A loop phenylalanine, just after a short run of glycine, lysine and aspartate, was the most distinctive residue of the site on this SMI1/KNR4 family protein from Xanthomonadaceae. All structures and binding outcomes here were computed, and none was measured.

Target sequence: MSTSEAPQTSTPTLSAEEIGKRFLNLLKGLKSRDDLSLERVQEVTGVALKRVSYPKENLESYFHVQPLEGGWSYSLDFILESASLKRGVSLSFEHGKDGFSEMSAVCDLDFEHYDKALKEIGFVVSPVYGEIGQLQSWRYTKFAEGGIGGDIDLSIIPQNVVAGSPGRICVKSIGTLN

Starting 74-residue minibinder: MLKRLALVVKNKKTGKPYMVDGVGSVEEEDVEEYASNTLKSLKKLLKANGIDFDSIKYKFVPPMPREIRMEYLN

A model of the two together, with the target as the first chain:
């Protein structure tokens, strides 16, 4: 029995793999930063986002946190453009016990999968190193055609399945740089 | 009620702050356990990578984007 749509009164429960695929489909459909919108995020992912206002920062944010198995969850976030921040979207995987928890349960789409998918849809990648030369993240950039509507810059935060140990590399988060 | 961890490590040699990404949302009743475990794991990772630190500051904040979480750490 394949997946079926939930009743219209509820948000579908999506696995880490499924939300990852939908997030990549969302990115695939963007020609520029301006193509990103709350409506598009909700339509492509099928996930309804809850609005939260930060008046001091003059910022509107929208998010959904979805419990998964094994104490994991995903968070899908959208930020409206403001004077200080570009519009943005992100997906992250979090464990309620430890921020560096072993990631096998949320690693069906690993770093290699995301990297390949992003390159296929036009992103170019570069590493981002910290002050002492440590690798912090991978930056992906898709240049807007004709310079119209803004480039799309992403950050991937990688984490080996067992933090600090060599092996398969998972994606802790992927999101626009805003 | 969900909270997010804003966590910053101050590098001992450079004195420069670094916000630790990838630490995320937890229910309010779990924040103490989450912080204890996460800090323990982080210190172990920093040691294993030869990174000496001056301080680790953290605060639980509402579910806000990472871009503004740093502002809540003094």
């Amino acid at each position: 029995m394949s997946t079926s749509e939930a009743p219209q009164t509820s948000t579908p429960t999506l696995s880490a793999e499924e939300i990852g695929k939908r997030f990549l489909n969302l990115l695939k459909g963007l020609k520029s930063r301006d193509d990103l919108s709350l409506e598009r995020v909700q339509e492509v992912t099928g996930v309804a986002l809850k609005r939260v206002s930060y008046p001091k920062e003059n910022l509107e944010s929208y998010f959904h946190v979805q419990p998964l198995e094994g104490g994991w969850s995903y968070s899908l976030d959208f930020i409206l453009e403001s004077a200080s921040l570009k519009r943005g979207v992100s997906l992250s995987f979090e464990h309620g016990k430890d921020g560096f928890s072993e990631m096998s349960a949320v690693c069906d789409l690993d770093f290699e999968h995301y990297d390949k998918a992003l390159k296929e849809i036009g992103f170019v990648v570069s590493p981002v190193y910290g002050e002492i030369g440590q690798l912090q993240s991978w930056r992906y950039t898709k240049f807007a055609e004709g310079g119209i509507g803004g480039d799309i810059d992403l950050s991937i935060i990688p984490q080996n399945v067992v933090a600090g140990s060599p092996g398969r590399i998972c994606v802790k988060s992927i999101g626009t740089l805003n | 009620m969900l909270k997010r961890l804003a966590l910053v490590v101050k590098n001992k040699k450079t004195g420069k702050p670094y916000m630790v990404d990838g630490v995320g949302s937890v229910e309010e009743e779990d924040v103490e356990e989450y912080a204890s475990n996460t800090l323990k794991s982080l210190k172990k990772l920093l040691k294993a990578n030869g990174i000496d630190f001056d301080s680790i500051k953290y605060k639980f904040v509402p579910p806000m984007p990472r871009e503004i979480r740093m502002e809540y750490l003094n």

The binder's first helix lay along the target's G96–F100 loop, with T38, S41, L42 and L45 gathered around that phenylalanine, F100. Its second strand ran past target E94 and K172, while its late loop and second helix met target Y54 and E57. Each variant was built on the incumbent, the best design so far, and mutations always refer to the binder.

The Y18->R/D21->E/V26->I variant was likely to bind about as well as the incumbent. On the second strand, R18 formed a salt bridge with target E131, while residue 21 traded target I157 for F100. Residue 26 loosened its contact with target G96, and binder G22 lost its backbone hydrogen bond to K172. Gains and losses may have cancelled, and the starting design stayed.

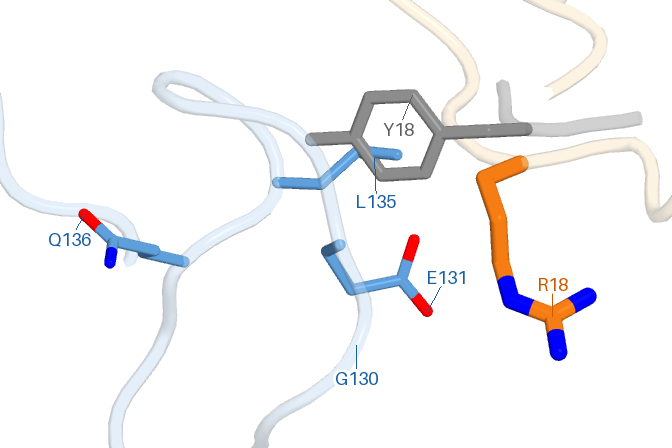
Y18->R near target E131 and Q136, with the old side chain gray, the new one orange and target residues blue. Each close-up shows one of several predicted models, with close polar atoms joined by dashes; only those that persist from model to model count as bonds in the text.

Probably, E33->D/N37->W/I68->E left the binder binding far less tightly, and it was dropped. No reliable pose emerged. N37 had hydrogen-bonded to the backbone of target K97, and I68 had rested on Y54, E57 and L59. A bulky indole against the loop or a carboxylate beside E57 could each have been responsible.

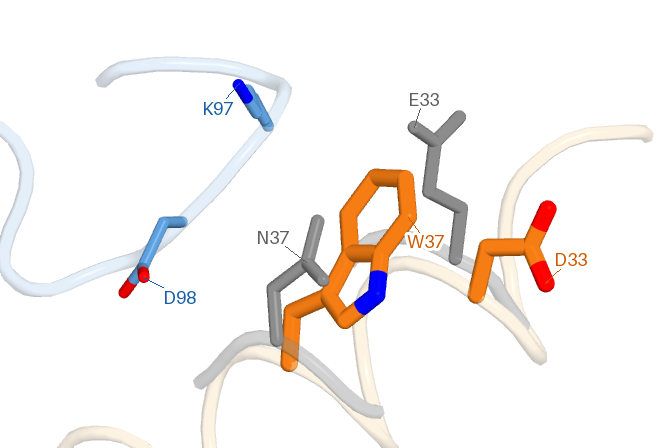
N37->W and E33->D, overlaid on the earlier pose, with target K97 and D98.

For Y34->R/I51->L/E67->D, the model expected binding to fall sharply, so the incumbent stood. Y34 had covered target G96 through G99, whereas R34 reached only G96. L51 still touched target I132, but the shorter D67 gave up L85 and N178 for L177, and the pose moved. Losing a flat ring over the loop plausibly contributed.

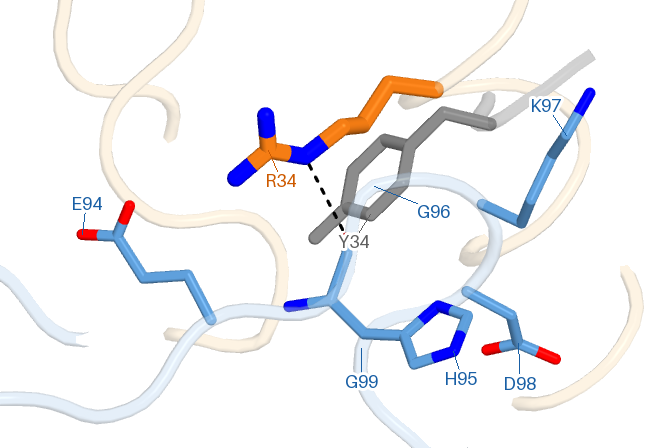
Y34->R beside target residues E94 through G99.

Basically, M64->K pushed predicted binding downward and was set aside. Methionine in this loop had lain against target Y54 and made a backbone hydrogen bond to it, but lysine only grazed it. The binder shifted, and its R4 lost target S75 and D77. A charged tip seemed a poor partner for this aromatic surface.

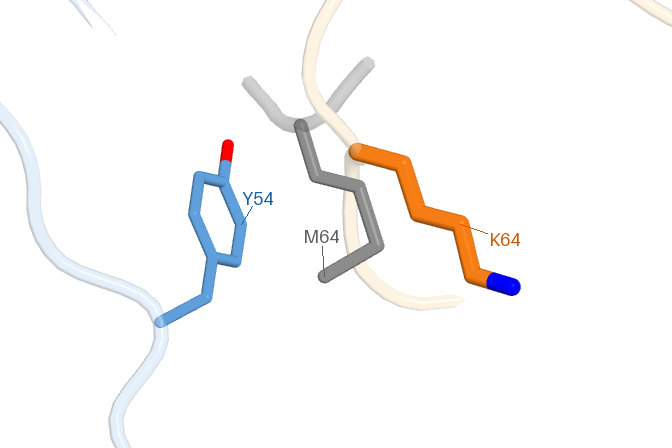
M64->K next to target Y54.

With T38->D/I51->V in place, predicted binding was far weaker than for the incumbent, which remained. The model could not settle on a pose. T38 had hydrogen-bonded to the backbone of target G99 and touched F100, so aspartate may have buried a charge there, although shortening I51 beside target I132 could also have mattered.

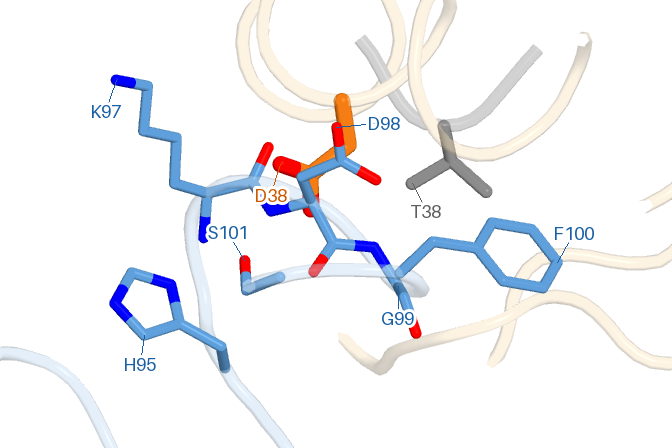
T38->D, overlaid on the earlier pose, with target K97 through F100.

The E33->K/Y34->H variant was likely to bind about as well as the incumbent and did not replace it. K33 found no lasting partner. H34 covered only target G96 and K97 but added a hydrogen bond to the H95 backbone in a shifted pose, suggesting that a smaller, polar ring could serve here.

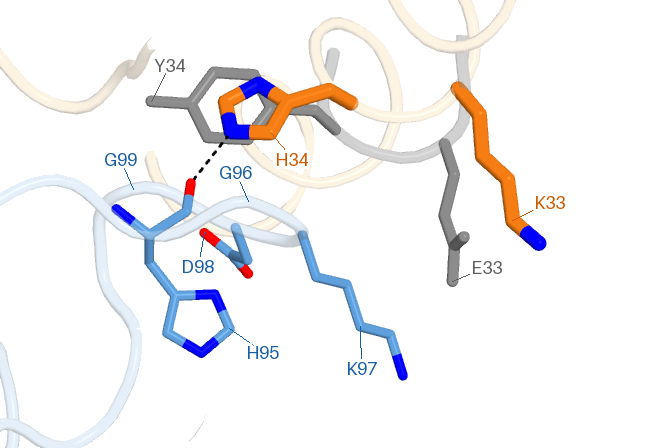
Y34->H and E33->K along target H95 through G99.

Probably, M64->Y left the binder binding just as tightly, and methionine stayed. Tyrosine kept the packing against target Y54 and hydrogen-bonded to E57. Binder R4 again lost S75 and D77, this time pairing with target E94. Set beside the lysine result, this suggested that residue 64 needed to maintain contact with Y54.

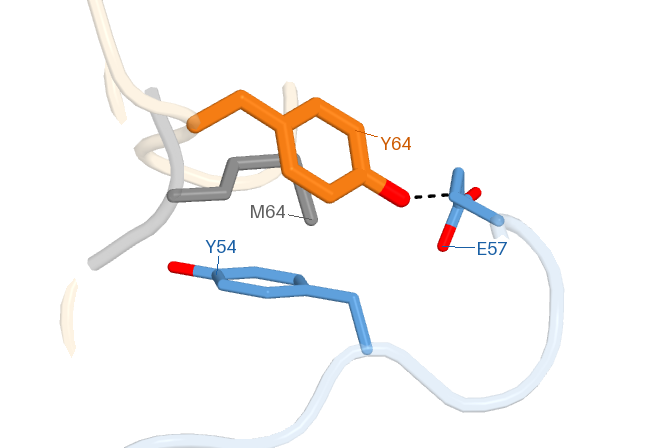
M64->Y with target Y54 and E57.

For Y34->F, the model expected binding to rise, and this variant became the incumbent. Phenylalanine covered the same target stretch, G96 through G99, and binder I51 additionally reached Q134. The ring apparently did the packing without needing a hydroxyl, though such similar contacts did not fully explain the gain.

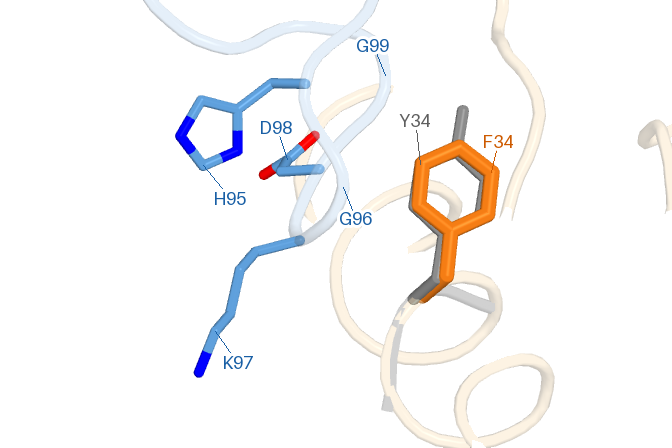
Y34->F against target H95 through G99.

Basically, T38->K/I51->V/Y72->R pushed predicted binding steeply downward, and the variant was discarded. It had no dependable pose. Y72 had hydrogen-bonded to target E57, and T38 had fitted against G99 and F100. Both charged replacements of T38 had now fared badly, but each came with I51->V, so the cause remained unresolved.

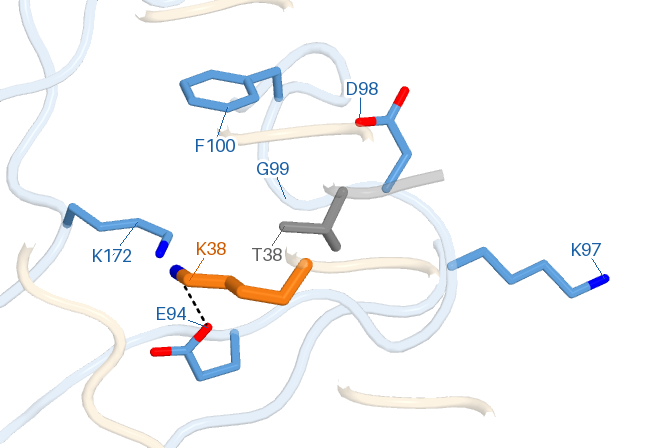
T38->K with target E94, K97 through F100, and K172.

With E29->D/P63->A in place, predicted binding was stronger than for the incumbent, and both mutations were kept. Residue 29 had no stable target contact in either form. Alanine gave up the proline's packing on target F63 and only brushed Y54. Elsewhere, binder R4 gained V65 and E94 and binder L7 reached F100, while two backbone hydrogen bonds from the second strand disappeared. Any benefit was presumably indirect, perhaps from a more flexible loop.

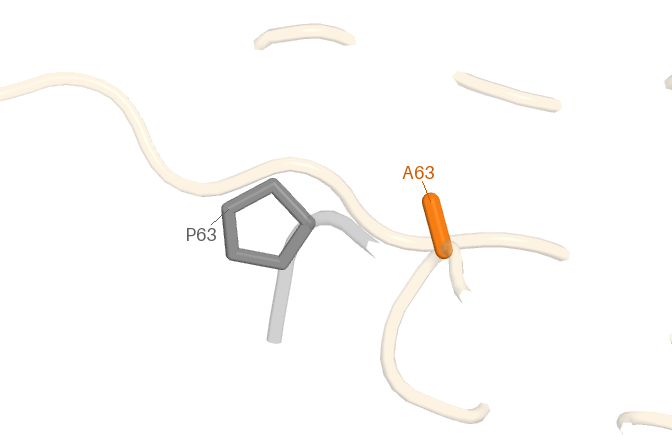
P63->A, with the old binder overlaid on the new pose and no target residue near enough to draw.

The M70->I variant was likely to bind about as well as the incumbent and was not retained. Neither side chain on the second helix engaged the target consistently, which fitted the neutral result, even though binder T14 and I51 lost packing against target E131 and Q134.

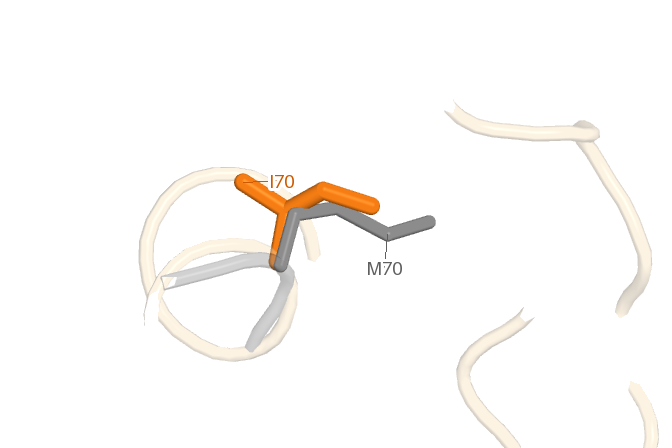
M70->I, with no target residue near enough to draw.

Probably, P17->F/M19->Y/R69->A left the binder binding more tightly, and all three mutations were carried forward. F17 made a backbone hydrogen bond to target Q136, which proline had scarcely touched. Residue 19 moved from Q136 onto F100, placing one aromatic side chain against another, while residue 69 stayed clear of the target. Binder Y18 also gained a hydrogen bond to E131, and G22 regained its bond to K172 as D21 lost one. The changes at 17 and 19 seemed the likelier contributors, but neither was tested alone.

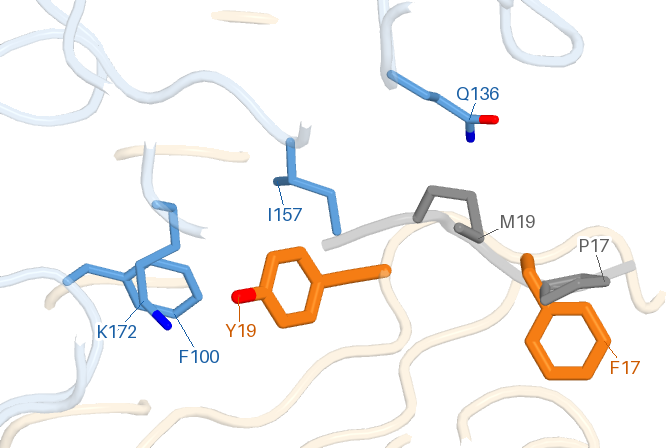
M19->Y and P17->F with target F100, Q136, I157 and K172.

For D21->T, the model expected binding to fall, so aspartate stayed. D21 had packed against target I157 and hydrogen-bonded to S173. Threonine contacted F100 instead, while binder Y19 lost F100 and G22 lost its bond to K172. Glutamate had made a similar move in an earlier, neutral combination, so the carboxylate may have mattered more than the exact contacts.

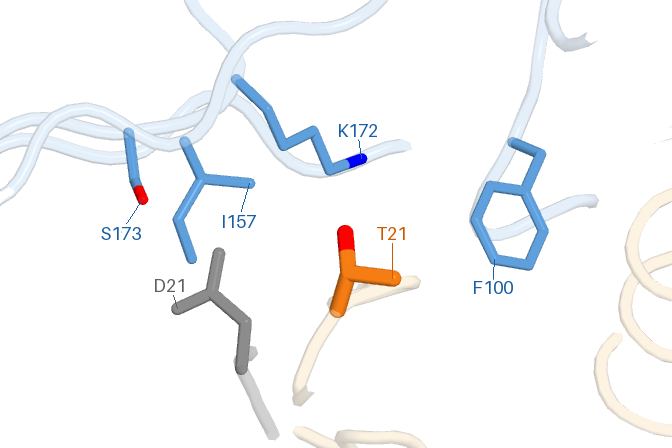
D21->T among target F100, I157, K172 and S173.

Basically, V23->N/F34->L/R66->A pushed predicted binding far downward, leaving the incumbent in place. N23 gained a backbone hydrogen bond with target H95, but L34 no longer reached G99, and A66 lost the arginine's faint contacts. The pose shifted, costing binder T14 and K16 their hold on target E131 and F17 its bond to Q136. Both non-aromatic replacements at 34 had thus appeared in much poorer variants, though always with other mutations.

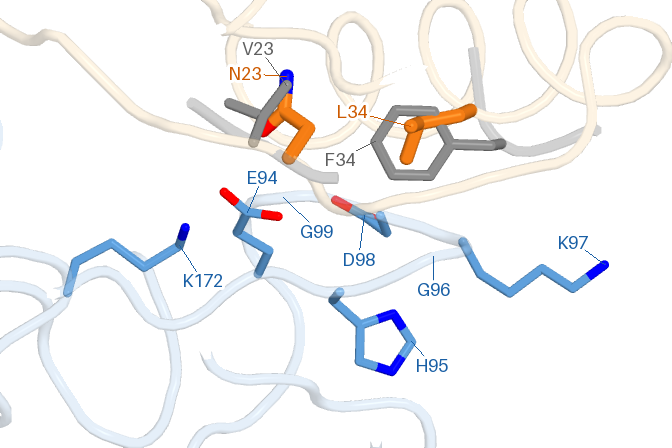
F34->L and V23->N with target E94 through G99 and K172.

With Y19->A/A48->D in place, predicted binding was weaker than for the incumbent, and neither mutation was kept. Alanine at 19 could not reach target F100, and aspartate on the first helix lost the contact A48 had made with target G164. Binder D21 also left I157 and S173. Reduced nonpolar packing at either mutated position could have accounted for the drop.

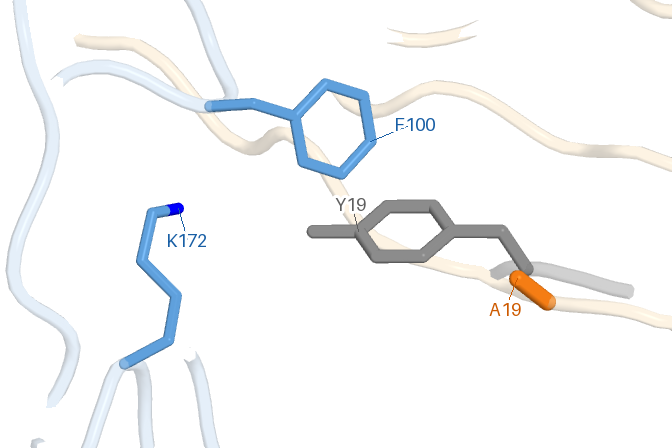
Y19->A with target F100 and K172.

The R4->M/G24->D/S41->E variant was likely to bind far less avidly than the incumbent and was abandoned. No convincing pose was found. R4 had formed a salt bridge with target D77 and a hydrogen bond to S75, while S41 had hydrogen-bonded to D98. The new carboxylates at 24 and 41 may have been repelled by target E94 and D98, respectively.

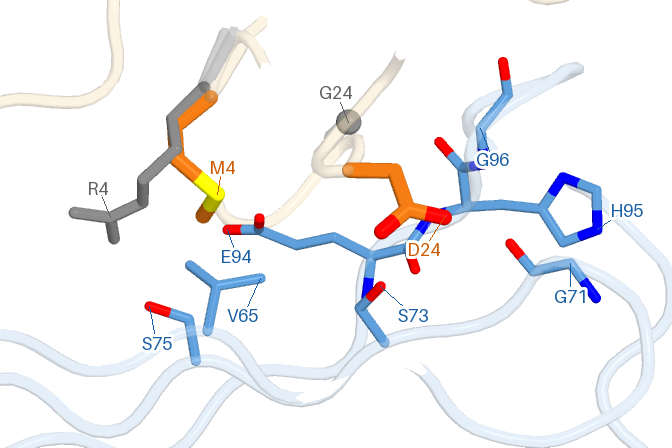
R4->M and G24->D, overlaid on the earlier pose, with target V65, S75 and E94 through G96.

Probably, R4->M/N37->A left the binder binding less tightly, and the incumbent held. M4 still touched target V65 but lost F63, S75 and D77. A37 kept its contact with D98 without the hydrogen bond to the K97 backbone. Both mutations removed polar anchors, so either could have caused the loss. The milder outcome suggested that R4->M alone did not explain the previous collapse.

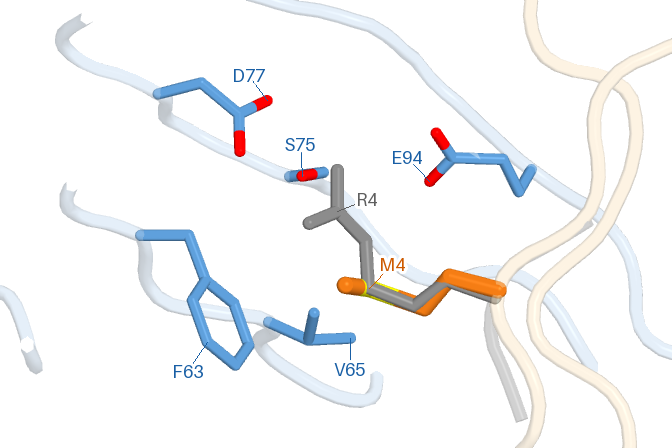
R4->M with target F63, V65, S75, D77 and E94.

The best design overall carried P17->F/M19->Y/E29->D/Y34->F/P63->A/R69->A. It had a confidently modelled interface and was predicted to bind far better than the start.

Final sequence: MLKRLALVVKNKKTGKFYYVDGVGSVEEDDVEEFASNTLKSLKKLLKANGIDFDSIKYKFVPAMPREIAMEYLN

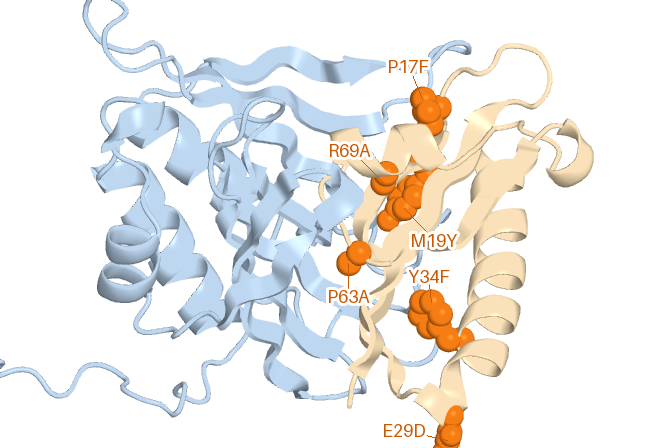
The final complex, with the target pale blue, the binder pale orange and side chains that differ from the start as orange spheres.

The predictions favored a binder that enclosed target F100 with nonpolar groups from L7, Y19, L42 and L45 and laid an aromatic ring at 34 across target G96 through G99. Phenylalanine did best there, the one improvement traced to a single mutation. Small, neutral polar residues at binder 37, 38 and 41 supplied hydrogen bonds to the same loop. Around this center, the favored design had arginine at 4 for target D77, aspartate at 21 by S173, a backbone bond from 17 to Q136, and hydrogen-bonding partners for E131. At the other patch, methionine or tyrosine at 64 suited target Y54, with nonpolar P65 and I68 nearby and Y72 bonding to E57.

The clearest things to avoid, by these predictions, were lysine at 64 and threonine at 21. On evidence from combined mutations only, they also disfavored charges at 38 or 41, non-aromatic residues at 34, shortening 19 or 51, replacing R4 or N37, and new acidic side chains facing the target's own carboxylates.